The target is protein TonB from Massilia, a member of a family that helps power nutrient uptake across the bacterial outer membrane. The site is an exposed strand near its C-terminus, together with a neighboring hydrophobic patch and loops carrying charged residues.

Target sequence: MPDSVTTEPVVNFKSCRKPEYPPQALAAKVEGTVTLAFLVRADGTVREVVVRKTSGNASLDETARAALAKCRFQPGTVNGAPKEQWTELKYAWVPE

The binder is a nanobody (VHH), starting from this sequence: EVQLVESGGGLVQAGGSLRLSCVASGIFYSASRMAWYRQPPGNERDWVATIHRKRTKYADSVKGRFTVSRDNAKNTLYLQMNSLEPEDTATYYCWDRNFKIWGQGTLVTVSS

Predicted starting complex, target first:
């Protein structure tokens, strides 16, 4: 038998809450990109979000982590069955 | 892995229209500054249009003919090209300024 067949979780971008720019970071025009790892349950909800690579600003990192934890996903699968899996997404903090 | 994939290029007659798409994976487009560039045969890569949120800017050579837009639900950037001219012949690339990632490009050929 071949090795197991897996698919990664796929985010439903429409379901995500937009992170709100922390006021002090926005005023100072602090920018950065953060890499977040999402532990996506078999039902497509997020169990945990971890900062894998910091933006360089802890407030930006935490704000993105907390807001994007509300995203819904099409769950990952193992041999066609939904299974809890990690996936990674990047978010760019860009002042207006 | 962050990837940008363009599509929608092809052969079109002068005066025609095309819509290019750029689909992103691994990023949230809504926060990124995105752009379209083009590289005419034998020439340098030239800026075409920029979008950030709802703000857009265009190169003088394409103003009034090209429109950049995006659909955040599909994580897709679009370039609507109308009134195409032979001088618009180029490989078109999408660019994410924040992550500094290029797509592989899609060829547009505009014949007389």
């Amino acid at each position: 038998m071949p090795d197991s067949v897996t698919t990664e979780p796929v985010v439903n971008f429409k379901s995500c809450r937009k992170p709100e720019y922390p006021p002090q970071a926005l005023a100072a025009k602090v920018e950065g990109t953060v890499t977040l790892a999402f532990l996506v349950r078999a039902d497509g909800t997020v169990r945990e979000v971890v900062v894998r690579k910091t933006s360089g600003n802890a407030s930006l990192d935490e704000t993105a982590r907390a807001a994007l934890a509300k995203c819904r996903f099409q769950p990952g699968t193992v041999n066609g069955a939904p299974k809890e899996q990690w996936t990674e997404l990047k978010y760019a903090w860009v002042p207006e | 892995e962050v990837q940008l994939v363009e599509s929608g290029g092809g052969l079109v007659q002068a005066g025609g229209s095309l819509r290019l798409s750029c689909v992103a994976s691994g990023i949230f487009y809504s926060a990124s500054r995105m752009a379209w560039y083009r590289q005419p045969p034998g020439n340098e890569r030239d800026w075409v249009a920029t979008i950030h949120r709802k703000r857009t800017k265009y190169a003088d050579s394409v103003k009034g003919r090209f429109t950049v837009s995006r659909d955040n639900a599909k994580n897709t950037l679009y370039l609507q090209m109308n009134s195409l001219e032979p001088e618009d012949t180029a490989t078109y690339y999408c660019w994410d300024r924040n992550f500094k990632i290029w797509g592989q490009g899609t060829l547009v050929t505009v014949s007389s």

All structures and effects described here are predicted, and none rests on a binding measurement. Residues are numbered sequentially along each chain, not by an antibody scheme. Each variant is made from the best design so far and compared with it.

## Variant 1: A31M and R33Y

In the binder's CDR1, Ala31 grazes the target's Tyr91, Ala92 and Val94, and Arg33 rests on Val94. What happens with methionine and tyrosine in their places?

Result: The pair is disfavored by the calculation. Met31 reaches the target's Lys18 and Tyr91, but Tyr33 finds no steady partner. The binder's His52 loses its contact with target Val94, Arg53 loses its hydrogen bond to that residue's backbone, and Asn98 shifts from target Ala92 to Val94. These disturbances may outweigh the new packing.

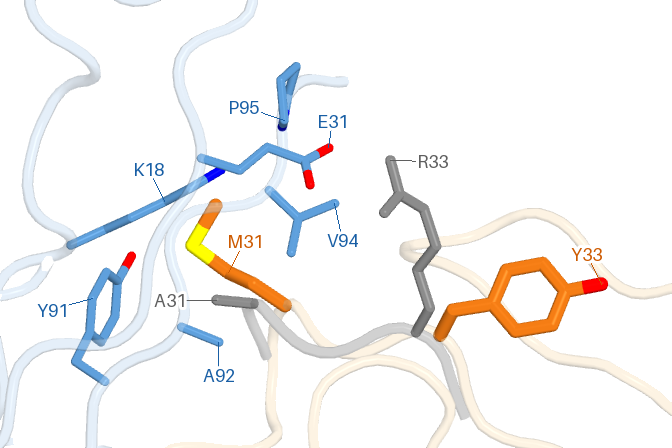
A31M and R33Y near target Lys18, Tyr91 and Val94, with old side chains gray, new ones orange and target residues blue. In every panel, a dashed line is a polar contact in that particular model; only those that persist from model to model count as bonds in the text.

## Variant 2: F99W

Phe99, in CDR3, lies against the target's strand residues Thr33, Lys90 and Ala92. How does the larger tryptophan fare?

Result: This is a large predicted loss. The complex cannot be modelled reliably, so no contacts explain it, though the double ring may be too bulky for this surface.

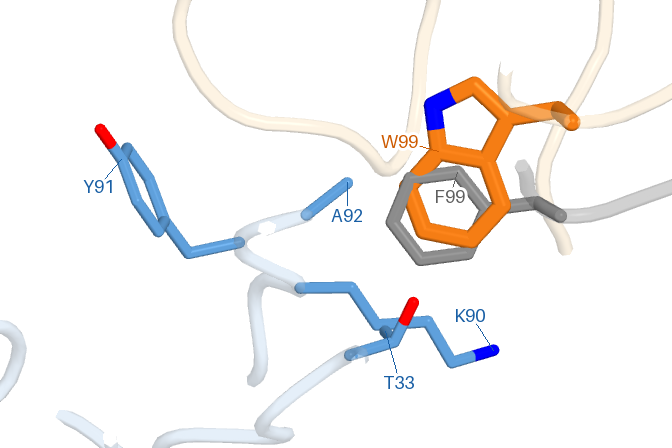
F99W with target Thr33, Lys90, Tyr91 and Ala92.

## Variant 3: G26R and R33L

Gly26, in CDR1, forms a backbone-to-backbone hydrogen bond with target Lys90, while Arg33 touches target Val94. What if they become arginine and leucine?

Result: The variant is expected to be a weaker binder. Its placement on the target is uncertain, and the effects of the two mutations cannot be separated.

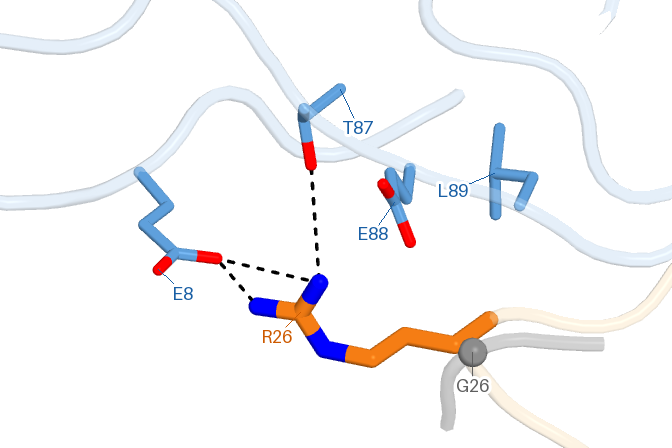
G26R beside target Glu8, Thr87, Glu88 and Leu89.

## Variant 4: S32A and F99W

The binder's Ser32, in CDR1, only brushes target Ala92 and Val94, and Phe99 covers target Thr33, Lys90 and Ala92. What comes of pairing alanine at 32 with tryptophan at 99?

Result: The calculation strongly disfavors the combination and gives no dependable binding geometry. F99W alone could account for this, and S32A does not rescue it.

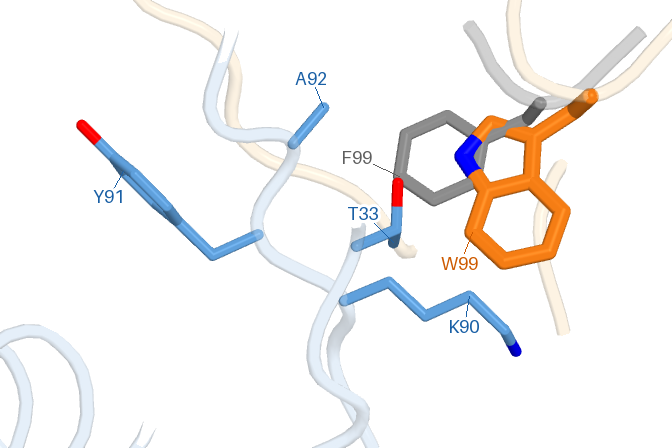
The F99W mutation of this pair, among target Thr33, Lys90, Tyr91 and Ala92.

## Variant 5: F28V

Phe28, in CDR1, sits among the target's Phe13, Phe38, Leu68, Cys71, Leu89 and Tyr91, and its backbone hydrogen bonds to that of target Lys90. What does the smaller valine do here?

Result: Affinity is expected to fall sharply. No trustworthy complex emerges, but a short, branched side chain probably cannot fill the hydrophobic pocket that the ring occupies.

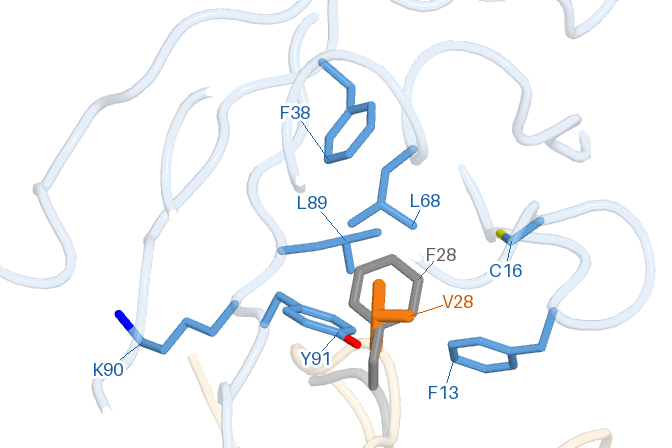
F28V surrounded by target Phe13, Phe38, Leu68, Leu89 and Tyr91.

## Variant 6: G26F and S32I

The binder's Gly26 pairs with the backbone of target Lys90, and Ser32 lies at the fringe of target Ala92 and Val94. How do hydrophobic side chains at both positions compare?

Result: They bring a predicted loss, with the binding mode unresolved. Added bulk may distort CDR1, though either mutation could be responsible.

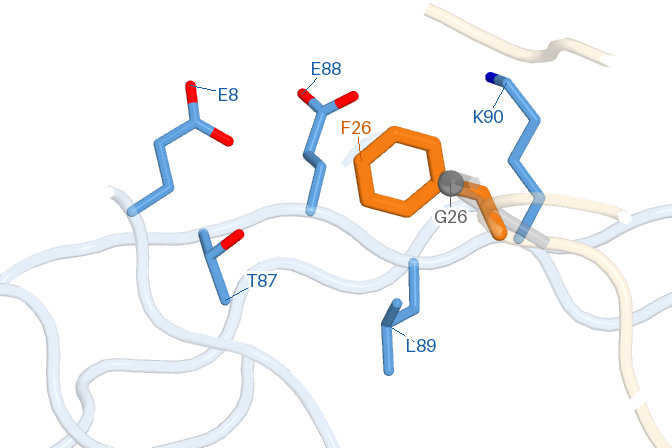
G26F near target Glu8, Glu88, Leu89 and Lys90.

## Variant 7: F28W and F99Y

The binder's Phe28 occupies the pocket around target Phe13, Leu68 and Tyr91, and Phe99 meets target Thr33, Lys90 and Ala92. What if both become other aromatic residues?

Result: A much weaker binder is expected, and its position is poorly defined. Aromatic character alone seems insufficient at one or both sites.

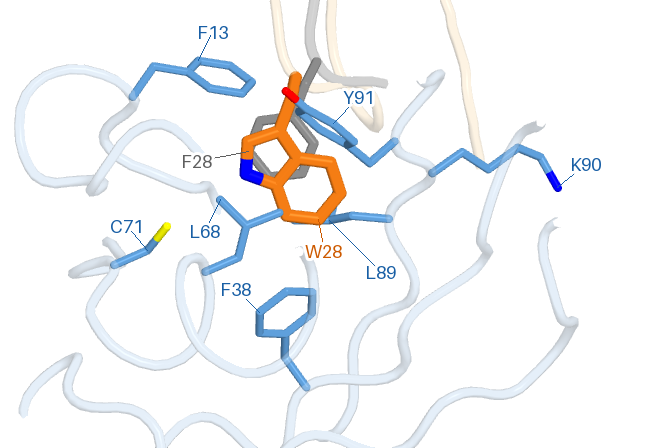
F28W with target Phe13, Phe38, Leu68, Cys71 and Tyr91.

## Variant 8: S30E and M34L

Neither Ser30 nor Met34, both in CDR1, has a lasting contact with the target. What follows from changing them to glutamate and leucine?

Result: The pair is favored by the calculation, and both mutations are carried forward. Glu30 lies against target Lys18 and forms a salt bridge with it, while the binder's Ile27 gains contact with target Lys90. Leu34 has no steady target partner, so the new charge pair is the likelier cause, although this variant does not isolate it.

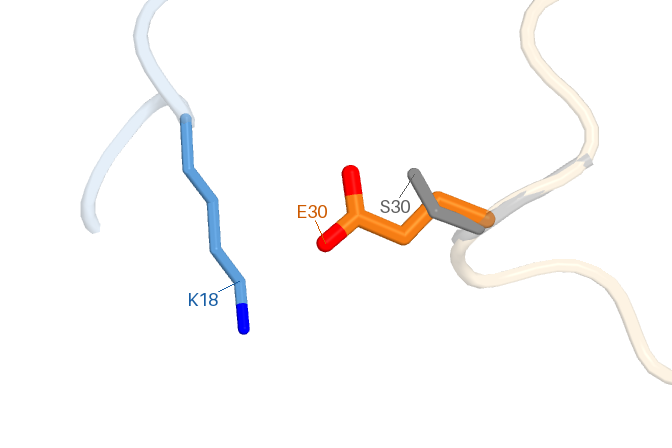
S30E beside target Lys18.

## Variant 9: R33P

In the best design so far, the binder's Arg33 only skims target Glu31, Val94 and Pro95. How does proline fare there?

Result: The mutation is expected to reduce affinity greatly. Pro33 makes no stable contact, and the binder's Ile27 and Phe99 lose touch with target Lys90 and Tyr91, respectively. Proline restricts the backbone and lacks an amide hydrogen, so it may alter the shape of the binding loops.

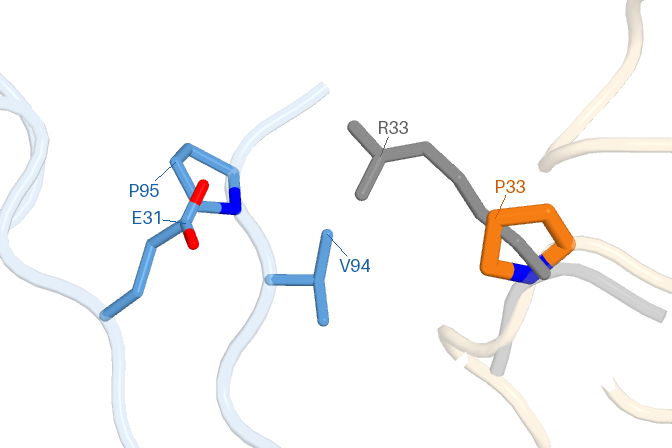
R33P near target Glu31, Val94 and Pro95.

## Variant 10: I27N and A31T

The binder's Ile27 leans on target Lys90, and Ala31 lightly touches target Ala92 and Val94. What is the effect of making both polar?

Result: The outcome is a predicted loss. Thr31 hydrogen bonds to the backbone of target Ala92 and Arg33 settles on target Val94, but Asn27 only grazes target Phe13, Leu89 and Lys90. Lost packing at 27 or crowding at 31 may cost more than the hydrogen bond returns.

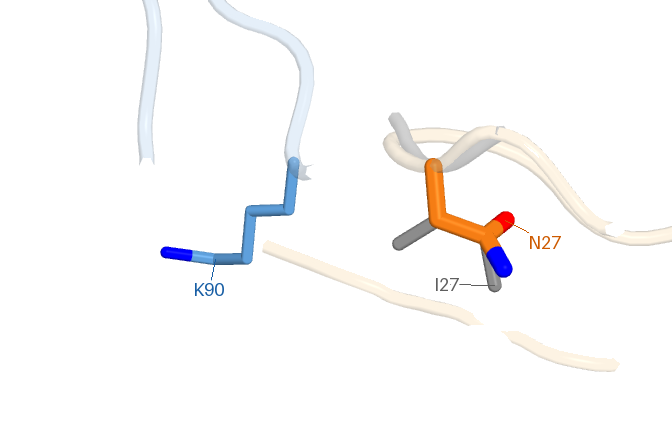
I27N next to target Lys90.

## Variant 11: F28L and A31M

The binder's Phe28 fills the hydrophobic pocket, while Ala31 sits at the edge of target Ala92 and Val94. What do leucine and methionine do in their places?

Result: This variant is strongly disfavored by the calculation, with no reliable arrangement of the two proteins. Losing the ring is a plausible cause, as with F28V, but Met31 may contribute.

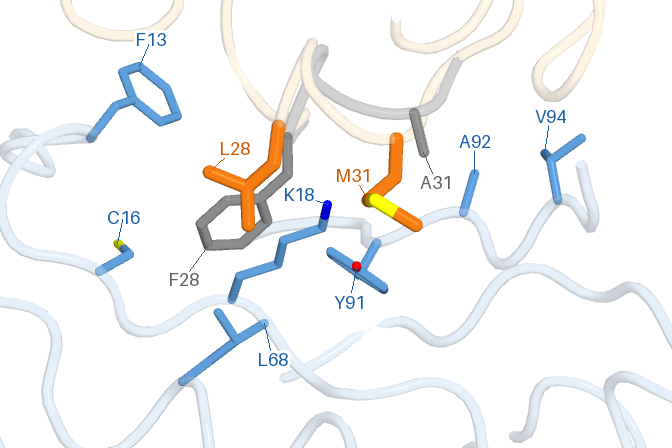
F28L and A31M with target Phe13, Lys18, Leu68, Tyr91 and Val94.

## Variant 12: G26E

The binder's Gly26 holds target Lys90 through a backbone hydrogen bond. What happens when it acquires a glutamate side chain?

Result: A weaker binder is expected. The hydrogen bond survives, but Glu26 lies near the similarly charged target Glu8, and the binder's Phe28 trades target Phe38 and Cys71 for Cys16. Repulsion may contribute. Since variants with arginine and phenylalanine here are also disfavored, the loop may simply prefer glycine.

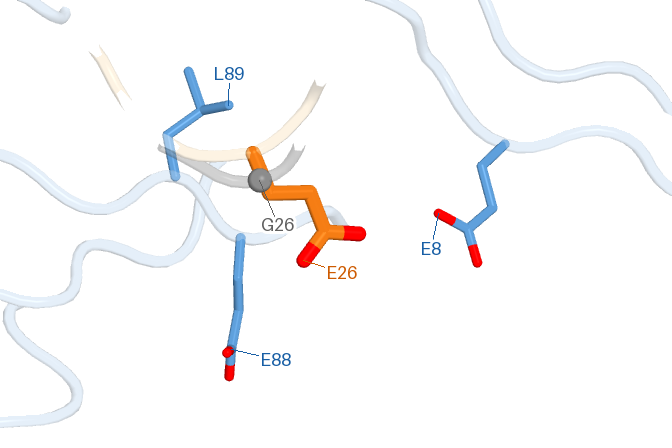
G26E near target Glu8, Glu88 and Leu89.

## Variant 13: A31G

The binder's Ala31 makes only marginal contact with target Ala92 and Val94. What does removing its methyl group do?

Result: It gives a large predicted gain, and Gly31 joins Glu30 and Leu34 in the best design so far. Glycine itself just brushes target Tyr91, Ala92 and Val94, but the binder's Glu30 now hydrogen bonds to Tyr91, and its Arg33 rests on Val94. Less bulk or greater backbone freedom probably lets these neighbors settle into place.

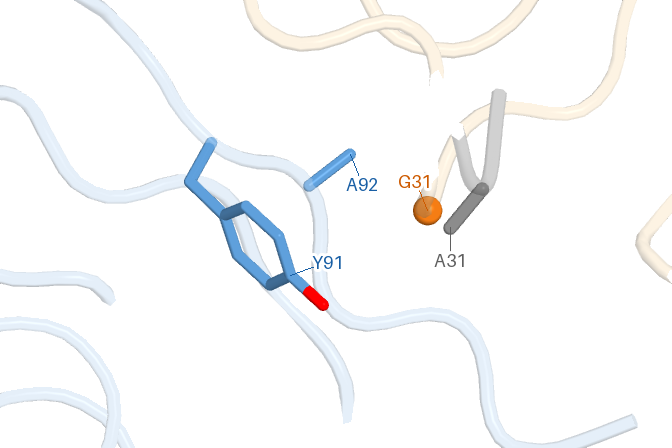
A31G beside target Tyr91 and Ala92.

## Variant 14: E30W and H52Y

The binder's Glu30 forms a salt bridge with target Lys18 and a hydrogen bond with target Tyr91. His52, in CDR2, contacts target Val94 and Glu96. How do tryptophan and tyrosine compare?

Result: Together they are expected to reduce affinity substantially. Trp30 spreads over target Cys16, Arg17, Lys18, Pro19, Leu68 and Tyr91. Tyr52 touches target Val94 and hydrogen bonds to the backbone there and at Pro95, while the binder's Arg33 leaves Val94. The broader contact may not repay the loss of glutamate's polar interactions, though H52Y could share the blame.

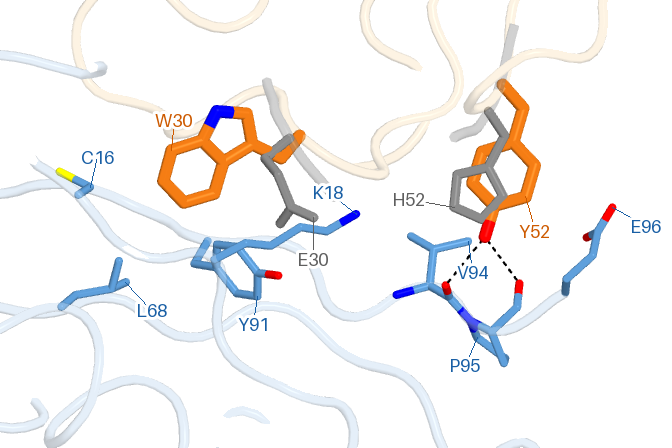
E30W and H52Y with target Lys18, Tyr91, Val94, Pro95 and Glu96.

## Variant 15: G31Y

The binder's Gly31 lies just within reach of target Tyr91, Ala92 and Val94. What if tyrosine takes its place?

Result: The predicted loss is large, and the binder has no well-defined placement. This fits the idea that position 31 has little room for a side chain.

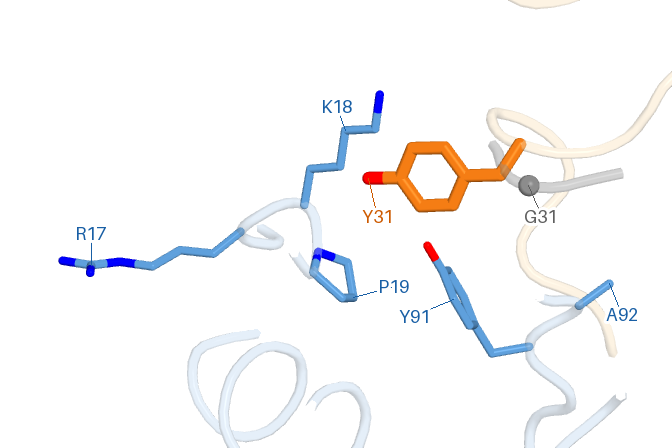
G31Y near target Arg17, Lys18, Pro19, Tyr91 and Ala92.

## Variant 16: F99R

The binder's Phe99 now covers target Thr33, Lys90, Tyr91 and Ala92. How does a flexible, positively charged arginine fare?

Result: The variant is expected to be a far weaker binder. Its contacts cannot be assigned reliably, but it presumably sacrifices ring packing and may bring a like charge near target Lys90.

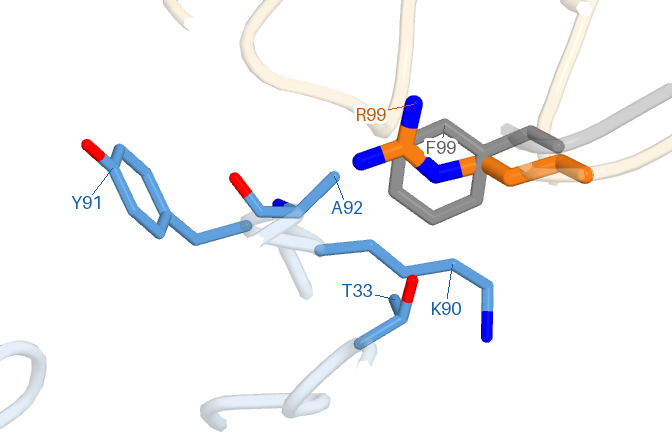
F99R with target Thr33, Lys90, Tyr91 and Ala92.

## Variant 17: G31D and F99L

The binder's Gly31 skims target Tyr91, Ala92 and Val94, while Phe99 spans target Thr33 and Lys90 through Ala92. What comes of aspartate at 31 and leucine at 99?

Result: The calculation heavily disfavors the pair. Asp31 forms a salt bridge with target Lys18 and a hydrogen bond with target Tyr91, while Glu30 loses its own bond to that tyrosine. Leu99 keeps only target Thr33 and Lys90. The binder's Arg33 gains a salt bridge with target Glu31, and Phe28 reaches target Cys16. Reduced coverage at 99, the loss of glycine, or both may outweigh these additions.

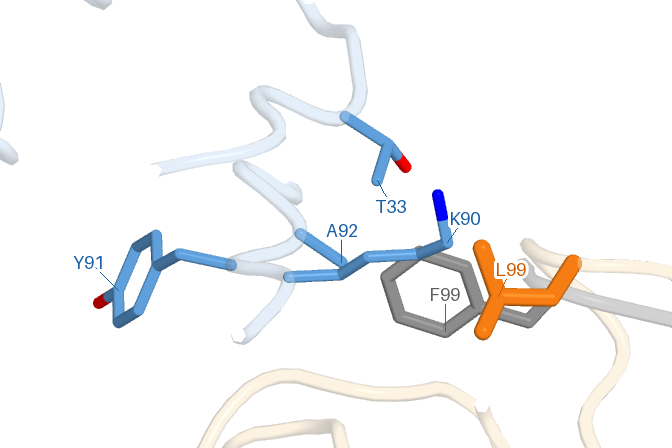
F99L with target Thr33, Lys90, Tyr91 and Ala92.

## Variant 18: E30I

The binder's Glu30 pairs its charge with target Lys18 and hydrogen bonds to target Tyr91. What does nonpolar isoleucine do there?

Result: It is expected to reduce affinity. Ile30 touches both target residues but makes neither polar interaction, suggesting that the carboxylate matters beyond simply filling space.

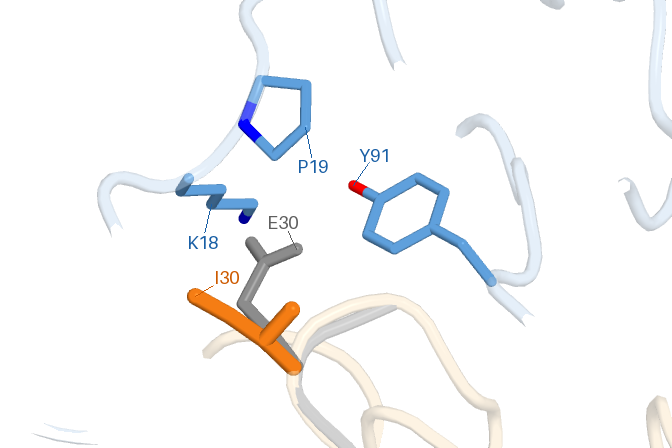
E30I near target Lys18, Pro19 and Tyr91.

## The final design and its interface

The best design overall carries S30E, A31G and M34L, and is expected to be a much stronger binder than the starting nanobody.

Final sequence: EVQLVESGGGLVQAGGSLRLSCVASGIFYEGSRLAWYRQPPGNERDWVATIHRKRTKYADSVKGRFTVSRDNAKNTLYLQMNSLEPEDTATYYCWDRNFKIWGQGTLVTVSS

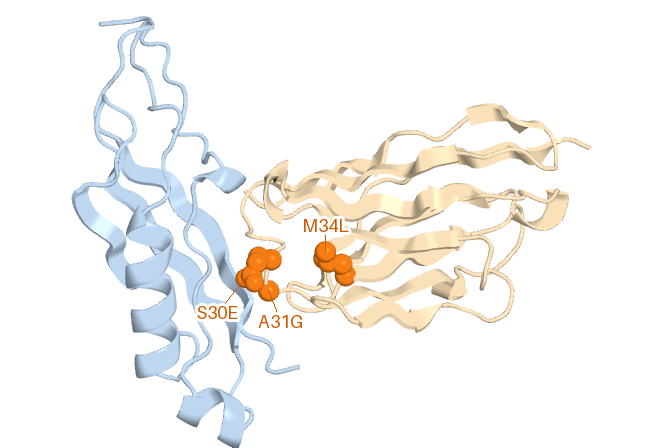
The whole final complex, with the target pale blue, the binder pale orange and side chains that differ from the start as orange spheres.

The predictions favor a binder whose CDR1 runs along the target's exposed strand, with the backbones of Gly26 and Phe28 hydrogen bonded to that of target Lys90. Phenylalanine is preferred both at 28, in the hydrophobic pocket, and at 99, across target Thr33 and Lys90 through Ala92. Every variant replacing either ring shows a large predicted loss.

Nearby, the calculation favors glutamate at 30 to engage target Lys18 and Tyr91, and glycine at 31, apparently to let the loop fit. The binder's Val2 and Ile27 add packing against target Lys90. Its Arg33, His52 and Arg53 gather around target Val94, and its Arg55 forms a salt bridge with target Glu96. Framework residues Ala73 and Asn75 meet target Lys14 and Phe13, though no variant tests their importance.

The predictions argue against side chains at 26 or 31, proline at 33, and exchanging the charge at 30 for hydrophobic bulk. On this target, they favor preserving the fit of the two rings and the shape of CDR1 over adding contacts at their expense.